Fitting a nanobody to a PemK-like protein

A phenylalanine sits on one of our target's strands, offering its aromatic ring to an approaching binder. Nearby lie a stretch of strand with backbone free to form hydrogen bonds and a loop that mixes greasy and charged side chains. The target is a PemK-like protein from Candidatus Wolfebacteria, and our binder is a nanobody. Every complex we look at is a model, and every binding outcome is a prediction drawn from such models.

Here is the target: MSESAGTNTLGHLTKGNVIFWSGFEFYETGEKKDSLFLILTDVQNNCVLAIRATTKTEYFEKPSKIVKEFLLIQKGEEVVLPRKCVIDLNRIRELSVKKLKESWGKEIKKAGSVSDKTIHAIDKLVNSSKTIRRDWMRWILNSA

And here is the starting nanobody, numbered straight along the chain rather than by an antibody scheme: EVQLVESGGGLVQAGGSLRLSCVASGISVSDALLAWYRQPPGNERDWVATIFGGLTNYADSVKGRFTVSRDNAKNTLYLQMNSLEPEDTATYYCWDIMGDIWGQGTLVTVSS

Backbone model:
């Protein structure tokens, strides 16, 4: 039996950590891509909130009538996010810790963490958000 | 094809130092998102450090003691380990994160 699911996995599922997910499957298209996810919360109710960092940034830099709540990260701002990318606050995902533990050490591994500057920038956007669920806002903002 | 080969492991006394090497082929260490991981005996692999460009990111347990660097001319990633403790005993791996390619590992044993 794998011992990877215990305390070590939970220590890697904290706000600001970045995980690598080999072959992450997009629900919408069935496409699989190796992806980096930013963990936004500590564990509650066997779950965390996370966002995949996307390098498809063009949409976010164009004018739009649709409210876009995102953080643009330039190349060189975060070692663990090596390309210009977006953290899109309209694409927050709830991830099951049970599911993450099953894949931990296989498809899913810690890649590093983001700086306090990035965490604070995300917190500011979350605090002023008009679109994020209020229970998710409280969860993110109360996570250390 | 991408290959990563670690070397430099061995037996060292607590308080000592050791430098590990990871020689890459098929990628350029200057352009890759690379990490050091370690697997203590009987435990899962655990993150040590990540490097991209001129920036590094370290696990709290190794900050101030371990330094990642690279030599682009030799296409080699280094892990300088100082003030070693018995808890640092592990097989150390380098990892090309976005390519998801691992080296074979090099064993470090720290005796008290």
């Amino acid at each position: 039996m794998s011992e990877s699911a215990g305390t070590n996995t939970l220590g890697h599922l904290t706000k600001g950590n970045v995980i690598f997910w080999s072959g992450f499957e997009f629900y919408e298209t069935g496409e699989k891509k190796d992806s980096l996810f930013l963990i936004l919360t500590d564990v509650q109710n066997n779950c965390v909130l996370a966002i995949r960092a996307t390098t498809k940034t063009e949409y976010f830099e164009k004018p739009s009538k649709i409210v876009k709540e995102f953080l643009l990260i330039q190349k060189g701002e975060e070692v663990v996010l090596p390309r210009k990318c977006v953290i899109d606050l309209n694409r927050i995902r709830e991830l099951s810790v049970k599911k993450l533990k099953e894949s931990w050490g296989k498809e899913i591994k810690k890649a590093g963490s983001v700086s306090d500057k990035t965490i604070h920038a995300i917190d500011k956007l979350v605090n002023s958000s008009k679109t994020i669920r209020r229970d998710w806002m409280r969860w993110i903002l109360n996570s250390a | 094809e991408v290959q990563l080969v670690e070397s430099g492991g061995g037996l060292v006394q607590a308080g000592g130092s050791l430098r590990l090497s990871c020689v890459a082929s098929g990628i350029s260490v200057s352009d890759a998102l690379l990490a050091w991981y370690r697997q203590p005996p009987g435990n899962e692999r655990d993150w040590v450090a990540t490097i991209f460009g001129g920036l590094t990111n370290y696990a709290d347990s190794v900050k101030g003691r371990f330094t990642v660097s690279r030599d682009n001319a030799k296409n080699t990633l280094y892990l300088q380990m100082n003030s070693l403790e018995p808890e640092d005993t592990a097989t150390y791996y380098c990892w090309d994160i976005m390519g998801d390619i691992w080296g074979q590992g090099t064993l470090v044993t720290v005796s008290s």

That phenylalanine is the target's Phe20, and the binder's CDR3 gathers around it. CDR1 and CDR2 meet the target loop holding Val79 and Pro82, while framework residues Tyr37 and Trp47 lie along the target strand running from Lys109 to Ser113. All replacements are in the binder, and each trial is compared with the baseline, our best design so far.

We begin with F52V/D100N, and in this variant predicted recognition of the target is poorer. In the baseline, Phe52 of CDR2 rests on the target's Val79 and Pro82. Asp100 of CDR3 touches the target's Phe20, hydrogen-bonds to Ser22 and forms a salt bridge with Lys109. The variant gives up both a ring and a charge, and it has no reliable modelled placement, so we cannot apportion the blame.

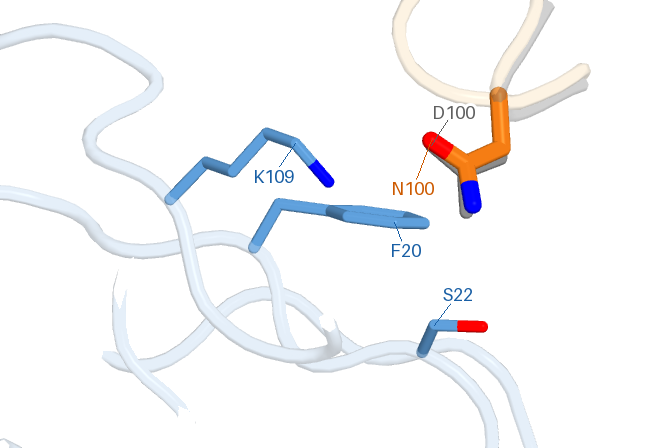
D100N beside the target's Phe20, Ser22 and Lys109, with the old side chain in gray, the new one in orange and target residues in blue. Dashes in these pictures mark polar contacts in a single prediction; only those that persist from model to model count as bonds in the text.

After L33P/I51L, predicted binding is reduced. Leu33 of CDR1 leans on the target's Pro82, whereas Ile51 of CDR2 only grazes Val79. No dependable complex emerges. Proline may strain the backbone, but this trial cannot separate it from its companion.

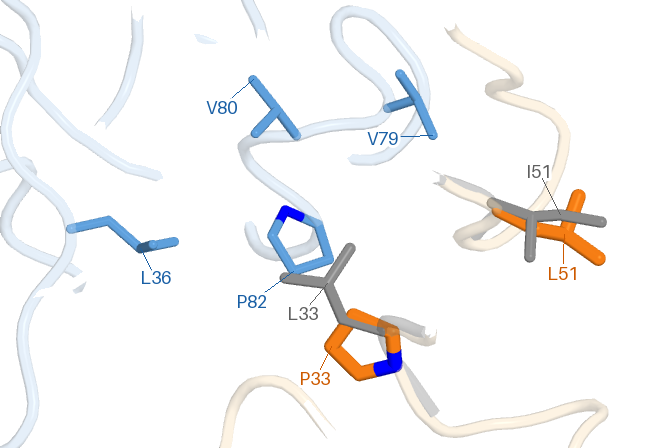
L33P/I51L overlaid on the baseline's pose, near the target's Leu36, Val79, Val80 and Pro82.

Were the binder to take on M98E, the expected result would be a large loss of binding. Met98 of CDR3 lies against the target's Phe20 and Leu36, and with glutamate there the model finds no convincing arrangement. Perhaps this baseline cannot spare that hydrophobic contact.

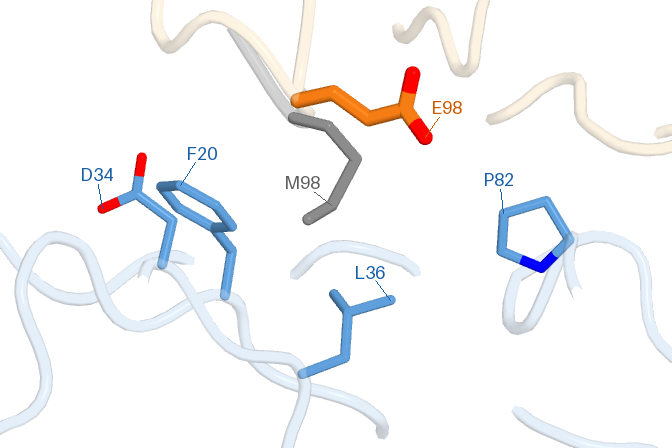
M98E overlaid on the baseline's pose, with the target's Phe20, Asp34, Leu36 and Pro82.

With F52K, the binder is predicted to hold the target about as strongly as before. Lysine keeps the contact with the target's Pro82 but lets go of Val79, while the binder's framework Glu44 picks up the target's Ala5. The long carbon chain of lysine may partly stand in for the ring. With no clear gain, Phe52 stays.

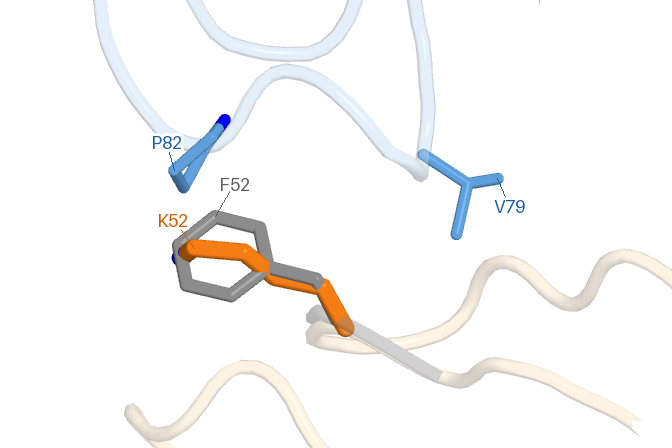
F52K with the target's Val79 and Pro82.

According to the prediction, D100P makes the binder worse at holding the target. Proline cannot reproduce aspartate's polar links to the target's Ser22 and Lys109, and it restricts the CDR3 backbone. Either could matter, but the variant's position is too uncertain to tell.

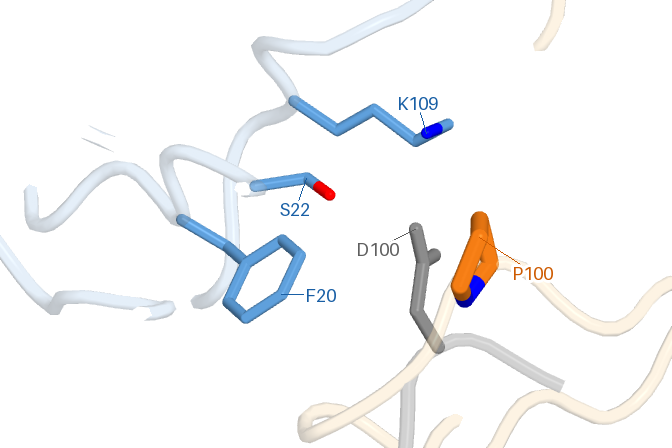
D100P overlaid on the baseline's pose, beside the target's Phe20, Ser22 and Lys109.

Introducing W95M is expected to lower binding sharply. Trp95 of CDR3 lies against both Phe20 and Lys109 of the target, and its broad face suits an aromatic neighbour and a lysine alike. Methionine is hydrophobic too, but slender and flexible, and the variant has no trustworthy fit.

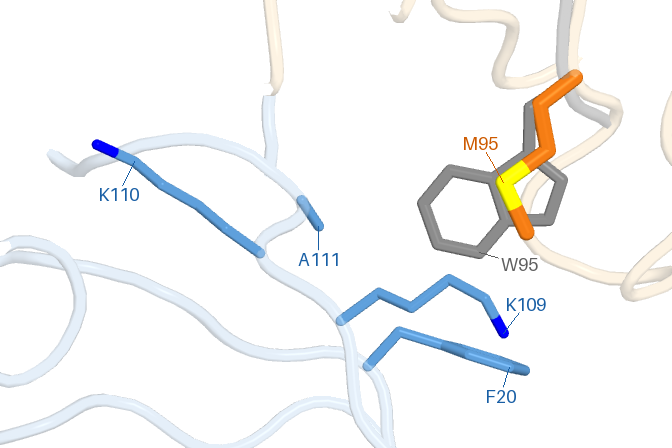
W95M overlaid on the baseline's pose, with the target's Phe20, Lys109, Lys110 and Ala111.

In the W95I variant, predicted recognition is also poorer, though the drop is smaller. Again the model cannot place the binder with assurance. Together, these trials suggest that covering the target's Phe20 and Lys109 takes tryptophan's size or aromatic character, beyond mere greasiness.

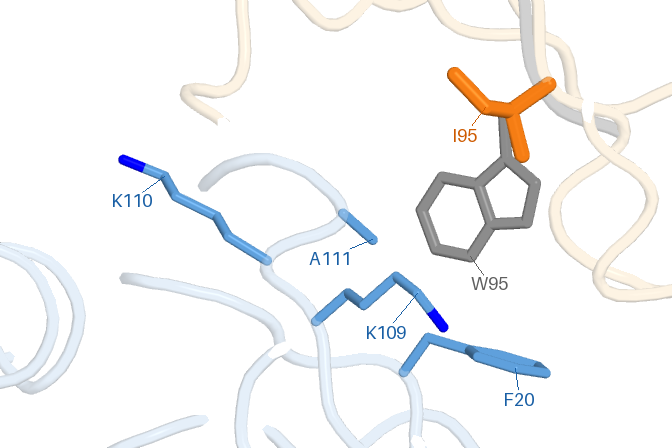
W95I overlaid on the baseline's pose, with the target's Phe20, Lys109, Lys110 and Ala111.

After N57D, predicted binding is greatly improved. Asn57 of CDR2 touches the target's Val79 and hydrogen-bonds to the backbone of Ser113. Aspartate gives up Val79, keeps the backbone bond and also engages the serine's side chain. Both carboxylate oxygens can accept hydrogen bonds, which plausibly suits a backbone NH and a hydroxyl side by side. The binder's Leu33 also reaches the target's Val80, and its Leu55 reaches Glu78. We carry Asp57 into the new baseline.

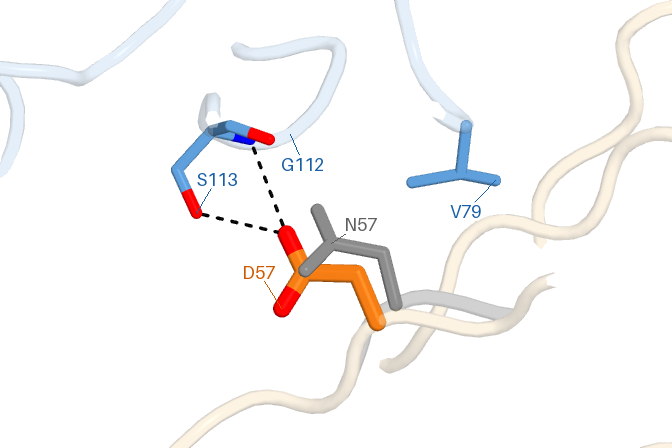
N57D with the target's Val79, Gly112 and Ser113.

Were this baseline to take on I51L/I97Y, the computed result would be a large loss of binding. Ile51 is marginal to the interface, but Ile97 of CDR3 nestles against the target's Phe20 and Ala111. Tyrosine may be too bulky there. Still, the variant yields no credible complex, and I51L is never tested alone, so the cause stays open.

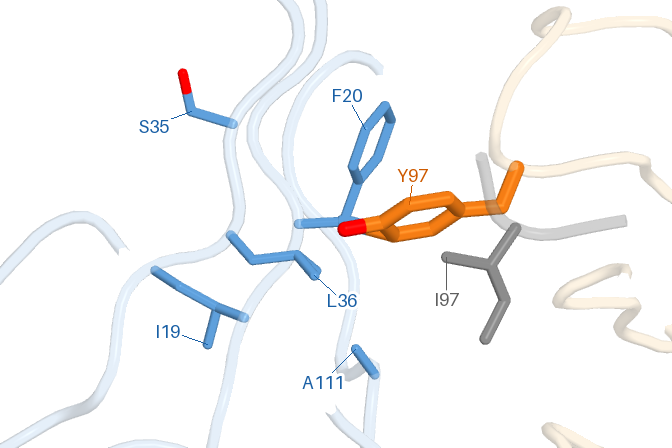
I97Y among the target's Ile19, Phe20, Ser35, Leu36 and Ala111.

With T50G, the binder is predicted to hold the target much less strongly. Thr50 of CDR2 hydrogen-bonds to the backbone of the target's Ala111. Glycine has no hydroxyl to offer and may also loosen the binder's own strand. The model settles on no firm placement.

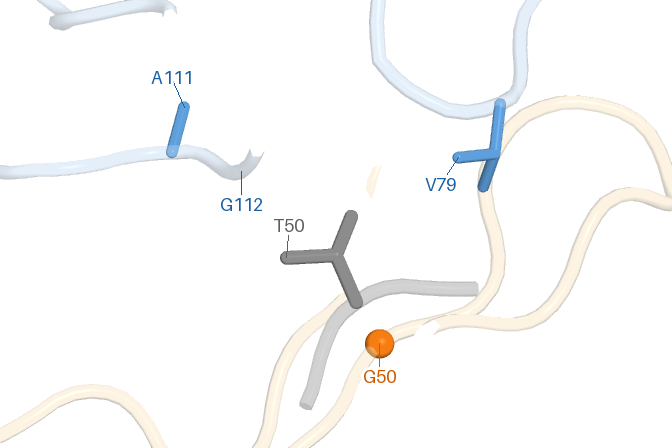
T50G overlaid on the baseline's pose, near the target's Val79, Ala111 and Gly112.

According to the prediction, F52Y makes the binder worse at holding the target. In this baseline, Phe52 touches the target's Lys75 as well as Val79 and Pro82. Tyrosine keeps the valine and proline but loses the lysine. The binder's Asp46 also loses a hydrogen bond to the target's His12, and its Leu55 leaves Glu78. Since lysine was tolerated here earlier, polarity alone is an unlikely explanation. A hydroxyl on a rigid ring may instead nudge the binder out of position.

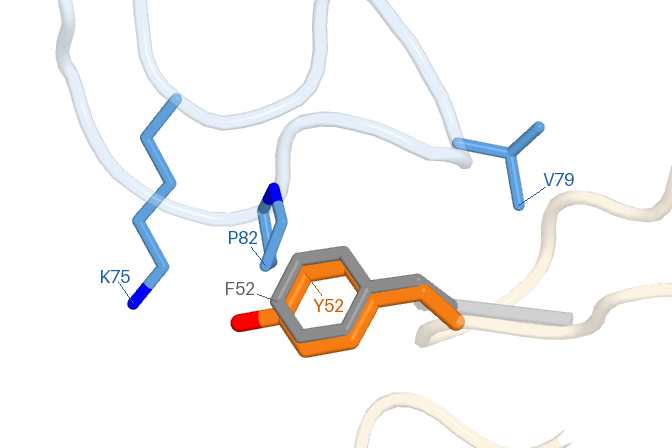
F52Y with the target's Lys75, Val79 and Pro82.

Introducing L33F is expected to lower binding steeply. Leu33 fits against the target's Val80 and Pro82, and the phenylalanine variant cannot be positioned reliably. A larger, stiffer side chain probably crowds that loop.

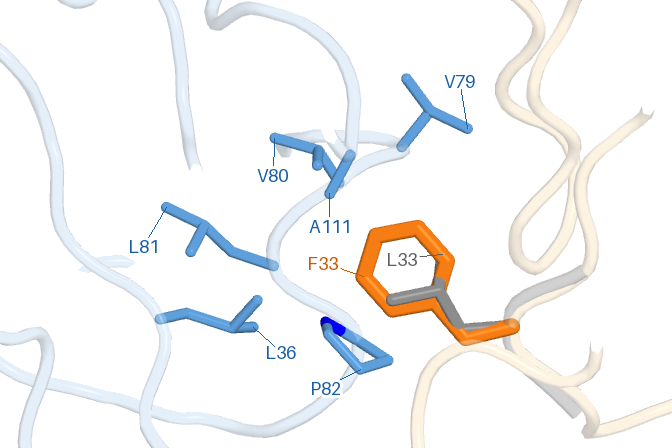
L33F overlaid on the baseline's pose, among the target's Leu36, Val79, Val80, Leu81, Pro82 and Ala111.

Now we return to M98E, this time with Asp57 present, and predicted recognition is better. The side chain leaves the target's Phe20 and Leu36 to form a salt bridge with Arg83. The binder's Asp31, in CDR1, joins in with a salt bridge and a backbone hydrogen bond to the same arginine. In exchange, the binder's Asp100 loses its salt bridge to the target's Lys109, and its Leu55 loses Glu78. Why the reversal? The two backgrounds differ only at position 57, so Asp57 may anchor the binder well enough for it to trade hydrophobic contact for charge pairing. Glu98 joins the baseline.

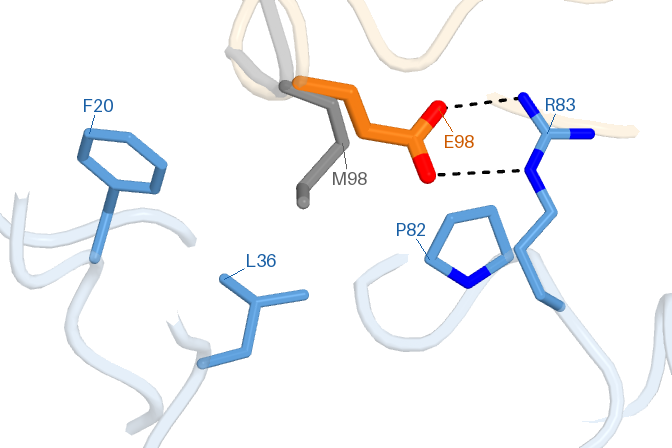
M98E with the target's Phe20, Leu36, Pro82 and Arg83.

After D100Y, predicted binding is greatly reduced. Asp100 still touches the target's Phe20 and hydrogen-bonds to Ser22, but the tyrosine variant has no secure fit. Recalling the proline trial, we might infer that this spot prefers a compact, polar side chain.

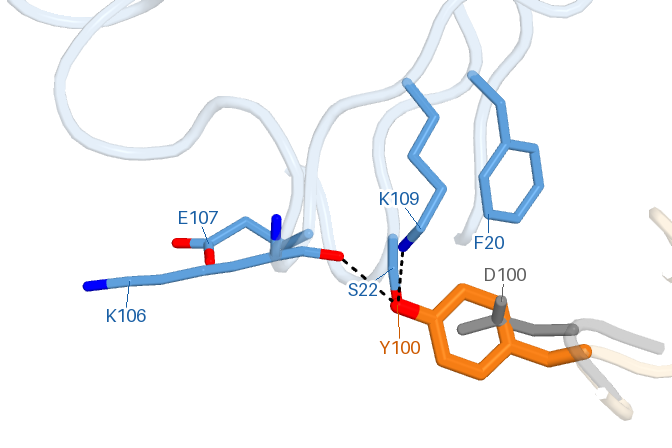
D100Y near the target's Phe20, Ser22, Lys106, Glu107 and Lys109.

Were the binder to take on G54D/D100N, the expected result would be an improvement in binding. Position 54, in CDR2, makes no lasting contact with the target as either glycine or aspartate. Asn100 stays on the target's Phe20 but drops the hydrogen bond to Ser22, so these contacts do not explain the gain, and neither replacement can take the credit alone. With the Lys109 salt bridge already gone, the charge at position 100 may simply be dispensable. We keep both.

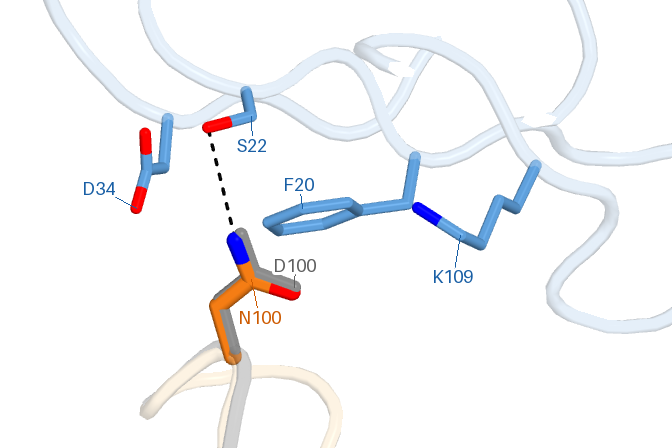
D100N beside the target's Phe20, Ser22, Asp34 and Lys109.

The best design therefore carries G54D/N57D/M98E/D100N. It is predicted to bind far better than the starting nanobody, and its interface is modelled with confidence.

Here is its sequence: EVQLVESGGGLVQAGGSLRLSCVASGISVSDALLAWYRQPPGNERDWVATIFGDLTDYADSVKGRFTVSRDNAKNTLYLQMNSLEPEDTATYYCWDIEGNIWGQGTLVTVSS

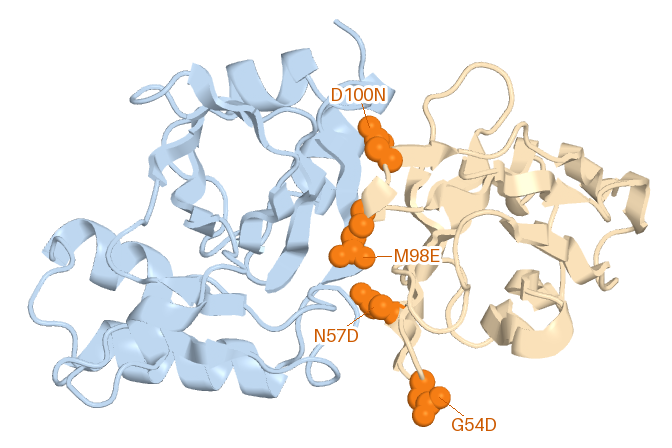
The whole final complex, with the target in pale blue, the binder in pale orange and side chains that differ from the start as orange spheres.

So what does this target want? Around its Phe20, the predictions favor the binder's broad Trp95, which also covers Lys109, and a compact polar residue at binder position 100, with Ile97 retained alongside. Along the target's strand, they favor hydrogen-bonding partners: Thr50 for the backbone of Ala111 and, above all, Asp57 for Ser113. The binder's Tyr37 and Trp47 support that strand too, though neither is tested.

At the target's Val79 to Pro82 loop, the predictions favor leucine at binder position 33 and phenylalanine at 52, where lysine does about as well in the starting design. The target's Arg83 welcomes the binder's acidic Asp31 and Glu98, but glutamate helps only once Asp57 is in place.

The models argue against shrinking the binder's Trp95, stripping Thr50 to glycine, or putting phenylalanine at 33, tyrosine at 52, or proline or tyrosine at 100. And as position 98 shows, a replacement rejected on one baseline can be worth another try on the next.